Engineer: Which surface does this binder cover? The target is the flagellar protein FliS from Planctomycetaceae, and the binder is a 78-residue minibinder.

Target: MSFAQQAYRRSTQTQWTRIDLLLALYAATERTLLAGAAAVEQNDLDQASAKAVHARKQLLAILEGVEPGPDGGADNIRRLLTFCHHCVNVNTSASWNDAARIIRTLKSAFEGVQDEARQLEAAGEIPSLDVTSRRAVVA

Starting binder: MELSPRERVARRLQERLRGNGGELADLVEKARRFLEANPDAEERLRAEVRRRPAELRDQPSPEGFLFKVGANQRIYLN

In silico complex, binder last:
Amino acid sequence: MSFAQQAYRRSTQTQWTRIDLLLALYAATERTLLAGAAAVEQNDLDQASAKAVHARKQLLAILEGVEPGPDGGADNIRRLLTFCHHCVNVNTSASWNDAARIIRTLKSAFEGVQDEARQLEAAGEIPSLDVTSRRAVVA
Amino acid sequence: MELSPRERVARRLQERLRGNGGELADLVEKARRFLEANPDAEERLRAEVRRRPAELRDQPSPEGFLFKVGANQRIYLN
Repeated sequence: MSFAQQAYRRSTQTQWTRIDLLLALYAATERTLLAGAAAVEQNDLDQASAKAVHARKQLLAILEGVEPGPDGGADNIRRLLTFCHHCVNVNTSASWNDAARIIRTLKSAFEGVQDEARQLEAAGEIPSLDVTSRRAVVA
Repeated sequence: MELSPRERVARRLQERLRGNGGELADLVEKARRFLEANPDAEERLRAEVRRRPAELRDQPSPEGFLFKVGANQRIYLN
């Protein structure tokens, strides 16, 4: 086996799972919100505006994965995500930091199941993130 | 009662989300009151973002992938 083939195998051993990609989204969102807080604190209106555009897309992407329902537990998550958007619109250092704290707390919950979720995907118990047909629920 | 492997992950996730509620108690209350006063707030977020993602909808793009990743979490929440 050539050195090039060994290097390629090492790179594919770190392939991202569904949970890894999801946690990366939550982490990126947290960083964007903290950067927005810092921009406001420095009175950098251009940077705060750019971070707000980014944050709105990230928040909506997360929100699309939480199904709406009649006052179930998921409704609290949807309320918190919508409130994060409100915090961005309030546009104070404190409000941006409140939004970041919400995202960090949600991220922490998913971090707690990260290893098990990785194992489920590796075992084929849940599908990899790709085409729609591969997202079918396993019964 | 036996849960499937996926259902065990979902249950553990819900327990962690419930346990974290104390850390956010002040923000949970603020969010509840805000949403009661602003019932259209979610629709407003969707309207603000959709104009930009709709312009890129048919392209393989970081924004399209972002939404694909976000939708992924439903496998753990349902």

Analyst: A broad, mostly helical one. The binder's first helix runs along the target's Phe83, Ile102, Ala109 and Val113, its second lies by the target's Leu60, and its third covers the target's Leu21, Leu22 and Leu25. The structures and binding changes here are all computed, and none is measured.

Engineer: Call the best design so far the parent. What does the swap I75Y in the third helix do to binding?

Analyst: It enhances predicted binding, so it is carried forward. Ile75 rests against the target's Arg18 and Ile126. Tyrosine keeps both and reaches Pro127, so the larger ring probably covers more of that loop.

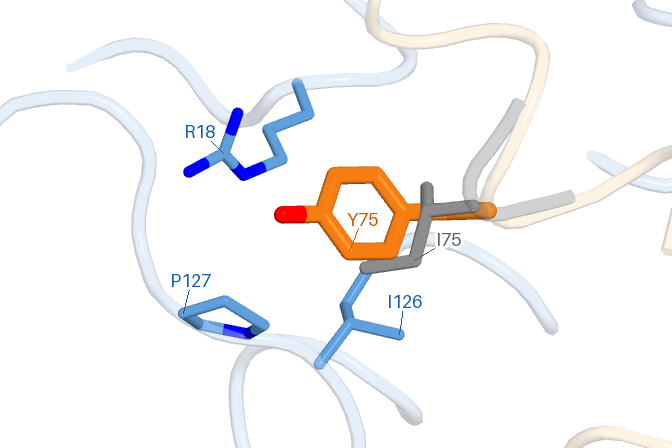
I75Y beside the target's Arg18, Ile126 and Pro127, with the old side chain gray, the new one orange and target residues blue. Throughout, dashed lines are the polar contacts of just the one model drawn; only those that persist from model to model count as bonds in the text.

Engineer: What would you expect from A41I, in the second helix?

Analyst: Probably no change in predicted binding, so the parent stays. Alanine only grazes the target's Thr82, and isoleucine does likewise. The added bulk seems to find nothing to fill.

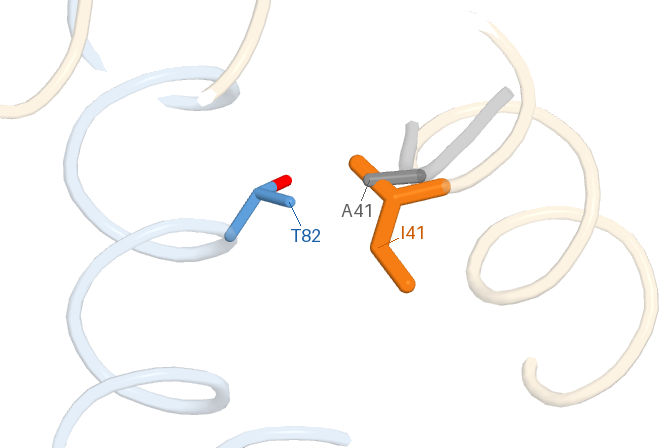
A41I near the target's Thr82.

Engineer: Would a variant with R16M, F34N, V69L and G70S outcompete the parent?

Analyst: No, it is predicted to lose. Met16 gives up arginine's hydrogen bonds to the target backbone at Ser108 and Ala109. Asn34 still meets the target's Phe83 and His86, but without an aromatic ring. In the third helix, Leu69 adds the target's Phe3, and Ser70 hydrogen-bonds to the target backbone at Ala61. The first-helix losses may outweigh these gains, though no swap is isolated.

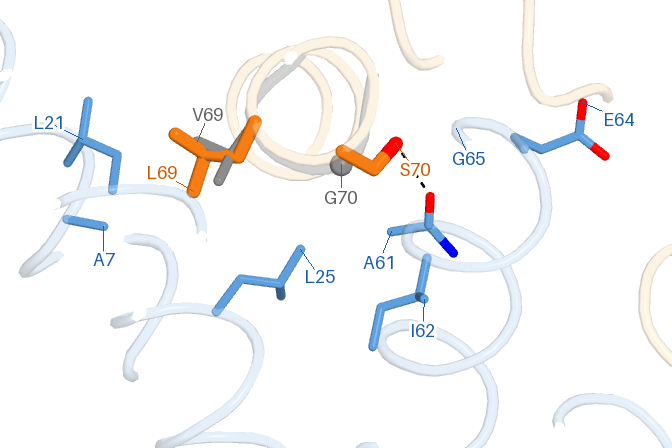
G70S and V69L among the target's Leu21, Leu25, Ala61 and Gly65.

Engineer: I'm thinking about P60D, in the loop before the third helix. Worth it?

Analyst: Probably, yes. A gain is predicted, and Asp60 joins the parent. Pro60 makes a backbone hydrogen bond to the target's Tyr8, whereas aspartate has no lasting partner. The contacts don't explain the gain.

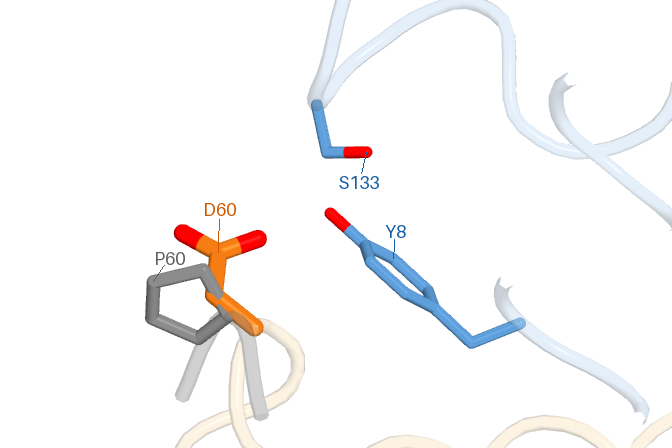
P60D with the target's Tyr8 and Ser133.

Engineer: Sum up the effect of Y76R.

Analyst: Greatly reduced binding is predicted, and the swap is dropped. Tyr76, late in the third helix, nestles among the target's Ile19, Leu22, Phe110, Ala117 and Ile126. Arginine keeps only Ile126 of those. It forms a salt bridge with the target's Glu67 but sits near the like-charged Arg18, and the binder shifts position. The ring likely anchors this hydrophobic pocket in a way a charged chain cannot.

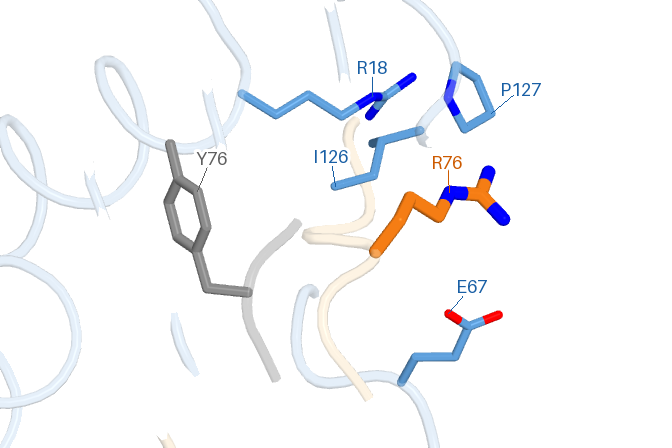
Y76R near the target's Arg18, Glu67 and Ile126, with the old binder laid onto the new pose.

Engineer: How would E42A, L66M, K68L and N72S together affect binding strength?

Analyst: They probably strengthen it, by the prediction, and all enter the parent. Ala42 trades a salt bridge with the target's Arg78 for contact with Thr82. Met66 keeps the target's Leu25 and Lys57, exchanging Phe3 and Ala61 for Gln58. Leu68 settles against the target's Leu129, where lysine only brushed Ser133, and Ser72 preserves asparagine's hydrogen bond to the target's Arg18. The leucine pairing looks favorable, but the credit belongs to the group.

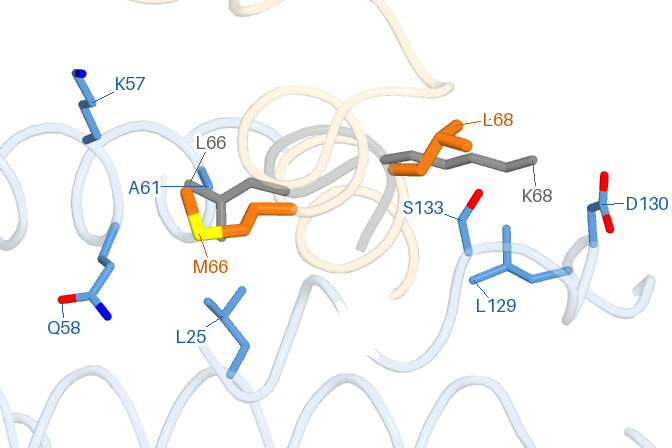
L66M and K68L with the target's Leu25, Lys57, Gln58 and Leu129.

Engineer: Would V9L beat that parent?

Analyst: Plausibly not; they are modelled as evenly matched, so Val9 stays. This first-helix valine already touches the target's Val113, Glu116 and Leu120. Leucine adds Ala117, but either aliphatic side chain seems adequate.

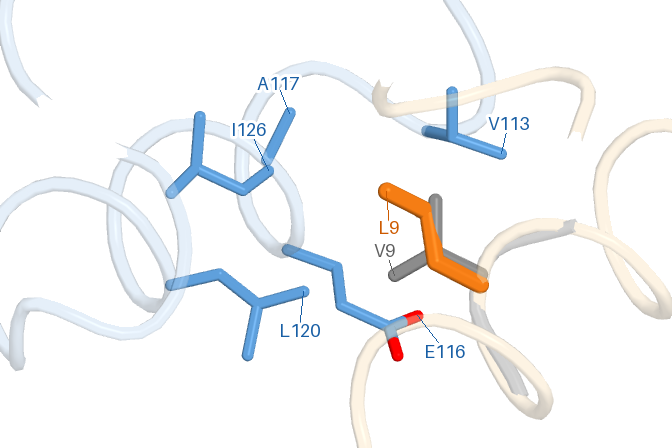
V9L against the target's Val113, Glu116, Ala117 and Leu120.

Engineer: Is M66F worth making?

Analyst: Probably not, since binding is predicted to fall. Phenylalanine retains the target's Leu25 and picks up Ala4, but leaves Lys57 and Gln58. A rigid ring may follow this surface less well than methionine, which stays.

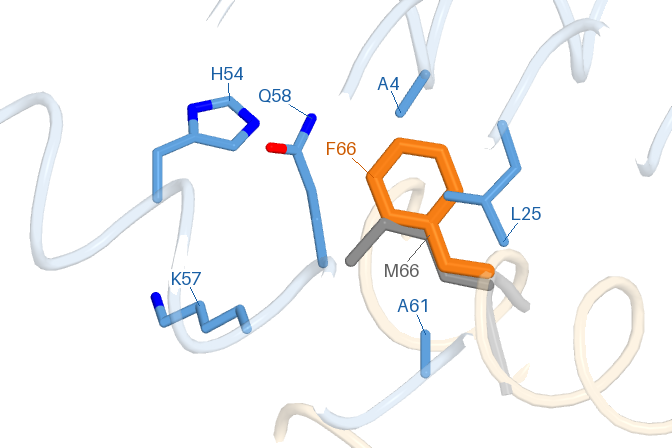
M66F near the target's Ala4, Leu25, Lys57 and Gln58.

Engineer: What is the consequence of A42K, R46L, V49I and R74M?

Analyst: Weaker predicted binding, so none is kept. In the second helix, Lys42 pairs with the target's Asp75 but approaches the positive Arg78, while Leu46 and Ile49 each gain the target's Leu63. In the third, Met74 forfeits arginine's salt bridges to the target's Glu64 and Glu67 and its hydrogen bond to the Glu64 backbone. Losing that network could cost more than the hydrophobic contacts return.

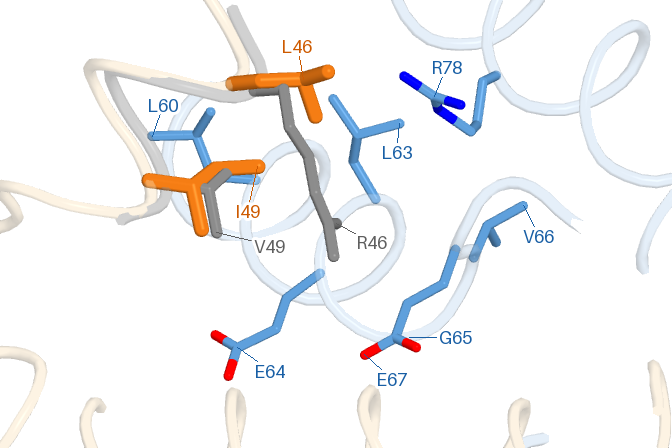
V49I and R46L near the target's Leu60, Leu63 and Glu64.

Engineer: What, if anything, should G21F do?

Analyst: Probably nothing to predicted binding, and the parent stands. Gly21, in the first helix, has no stable partner, while phenylalanine reaches the target's Asn76 and Leu80. The contacts leave it unclear why that brings no benefit.

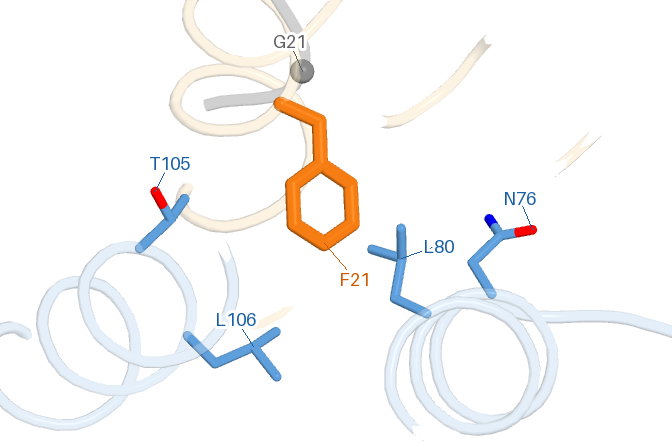
G21F beside the target's Asn76 and Leu80.

Engineer: Could P62E outcompete the parent?

Analyst: No, it is expected to lose, so Pro62 remains. Proline makes no sustained target contact, while glutamate hydrogen-bonds to the target's Ser2 and touches Ala4. However, the binder's Leu56 and Met66 both come away from the target's Lys57. Proline may help by shaping the start of the third helix.

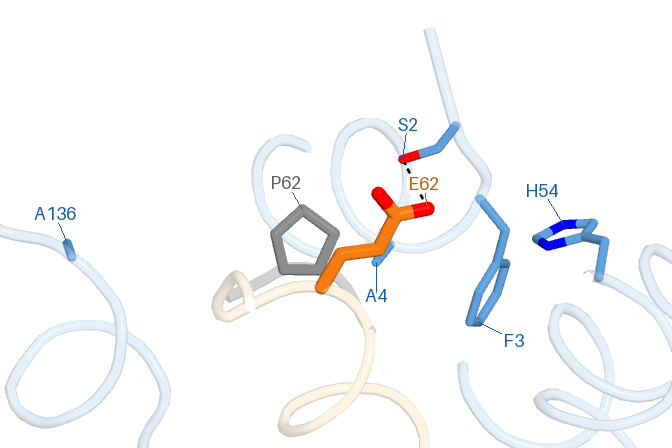
P62E near the target's Ser2 and Ala4.

Engineer: How about R16E, K30R, V69A and Y75E? Worth trying?

Analyst: Probably not; predicted binding drops, and the set is discarded. Glu16 lacks arginine's hydrogen bonds to the target backbone, Ala69 loses the target's Leu22, and Glu75 keeps the target's Ile126 without Arg18 or Pro127. Arg30 preserves lysine's salt bridge to the target's Asp98, making it the least obvious suspect.

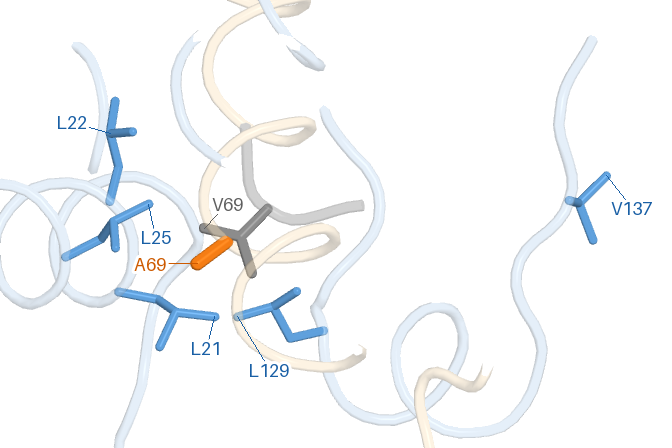
V69A beside the target's Leu21, Leu22 and Leu25.

Engineer: Summarise the effect of K30R, A42E, P62G and M66L.

Analyst: Reduced binding is predicted, so the parent holds. Arg30 keeps lysine's partners, and Glu42 restores the salt bridge to the target's Arg78. Gly62 only skims the target's Ala4 and removes proline's rigidity. Leu66 moves off the target's Lys57 and Gln58 toward Phe3, Ala4 and Ala61. That resembles the shift with phenylalanine, though the blame can't be assigned here.

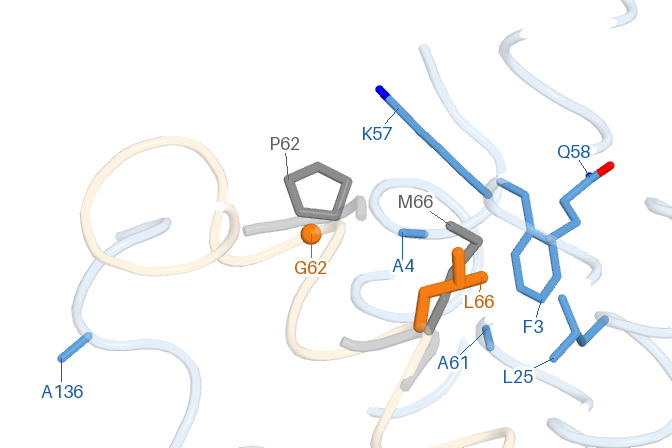
M66L and P62G with the target's Phe3, Ala4, Leu25 and Lys57.

Engineer: What do you expect of L13A, G21E, V49A and Q73M?

Analyst: They probably weaken binding, as modelled, and aren't kept. Ala13 loses the target's Ala109, Ala49 hardly reaches the target's Leu60, and Glu21 merely grazes the target's Asn76. Met73 stays in glutamine's site but cannot make its hydrogen bonds to the target's Tyr26 and Ile62 backbone. Both thinner packing and unmet polar groups could contribute.

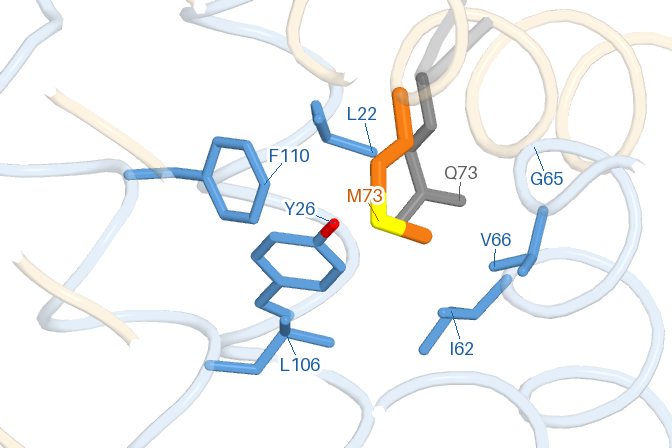
Q73M among the target's Tyr26, Ile62, Gly65 and Phe110.

Engineer: Would L77M win against the parent?

Analyst: Plausibly not; the prediction has them level, and leucine stays. At the end of the binder's third helix, both side chains lie against the target's Val66 and Ile77. Methionine adds Phe110, but leucine apparently fills the space well enough.

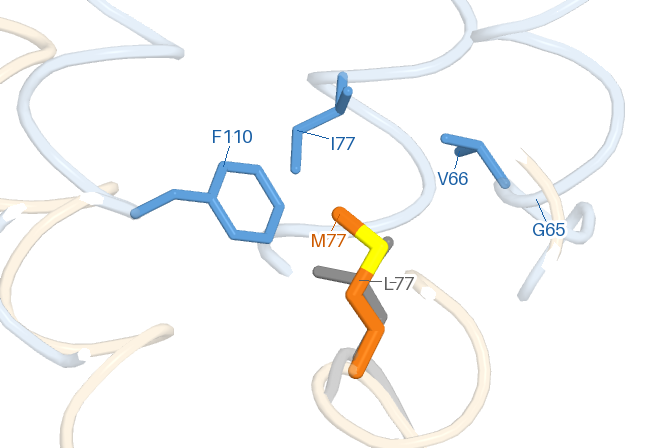
L77M against the target's Val66, Ile77 and Phe110.

Engineer: Is there anything to gain from R46Y, F67H, V69M and Y75N?

Analyst: Probably not. A large fall in binding is predicted, so they are dropped. Tyr46, unlike arginine, hydrogen-bonds to the target backbone at Leu63 and Val66. His67 keeps phenylalanine's neighbors and hydrogen-bonds to the target's Glu64, but puts a polar ring by the target's Leu60 and Ala61. Met69 trades the target's Leu22 for Ala24, and Asn75 loses the target's Arg18 and Pro127. Poorer hydrophobic cover along the third helix may outweigh the new bonds.

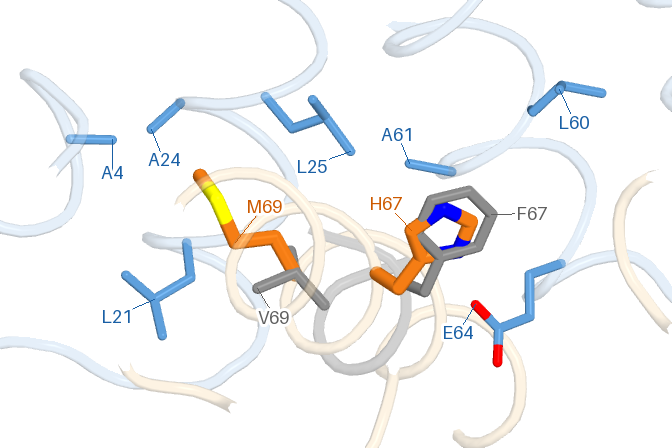
V69M and F67H with the target's Leu21, Leu25, Leu60 and Glu64.

Engineer: What follows from L24R, L27M, L45F and R46P?

Analyst: Much weaker predicted binding, and the parent is unchanged. Leu24 lies against the target's Arg101, Ile102 and Thr105; arginine scarcely reaches Thr105, and brings positive charge to an already positive area. Met27 exchanges the target's Asp98 for Thr105. Phe45 adds the target's Leu59 and Leu81, while Pro46 makes only glancing contact and could distort the second helix. The lost leucine packing and the proline are both plausible causes.

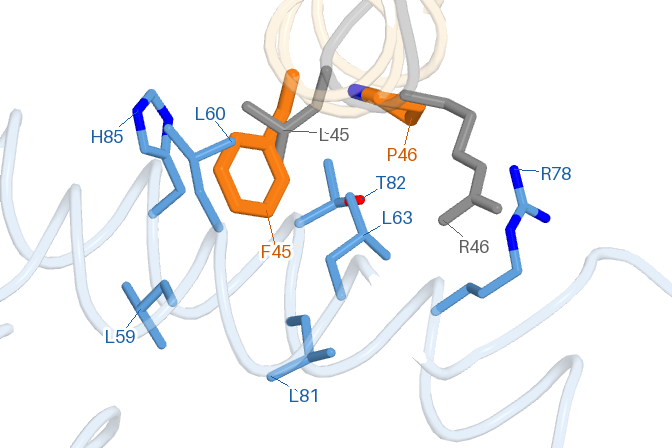
L45F and R46P near the target's Leu59, Leu60, Leu63 and Leu81.

Engineer: Which design comes out best overall?

Analyst: The one carrying I75Y, P60D, E42A, L66M, K68L and N72S. It is predicted to bind far better than the start, and its modelled interface is confident.

Final binder: MELSPRERVARRLQERLRGNGGELADLVEKARRFLEANPDAAERLRAEVRRRPAELRDQDSPEGFMFLVGASQRYYLN

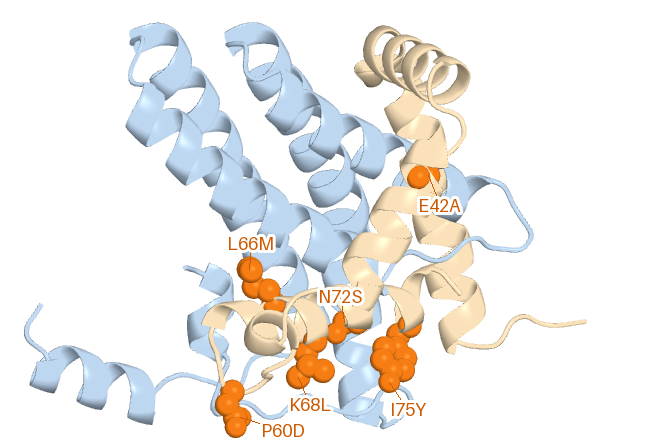
The final complex, with the target pale blue, the binder pale orange and side chains that differ from the start as orange spheres.

Engineer: So what does this target want from a binder?

Analyst: The predictions favor aromatic residues late in the binder's third helix: Tyr76 in the pocket by the target's Ile19 and Phe110, and Tyr75 against the target's Ile126 and Pro127. They also prefer methionine to phenylalanine at binder position 66, proline to glutamate at 62, and aspartate to proline at 60.

Evidence from grouped swaps is less certain. It supports hydrophobic binder residues at 13, 24, 34, 49, 67 and 68, with valine at 69. It also supports keeping the binder's Arg16 and Gln73 for their hydrogen bonds, and Arg74 for the target's Glu64 and Glu67.

Avoid putting charge into the hydrophobic sites, and be wary of proline within a helix. Larger side chains at binder positions 9, 21, 41 and 77 bring no predicted gain, and new contacts do not reliably repay the loss of established ones.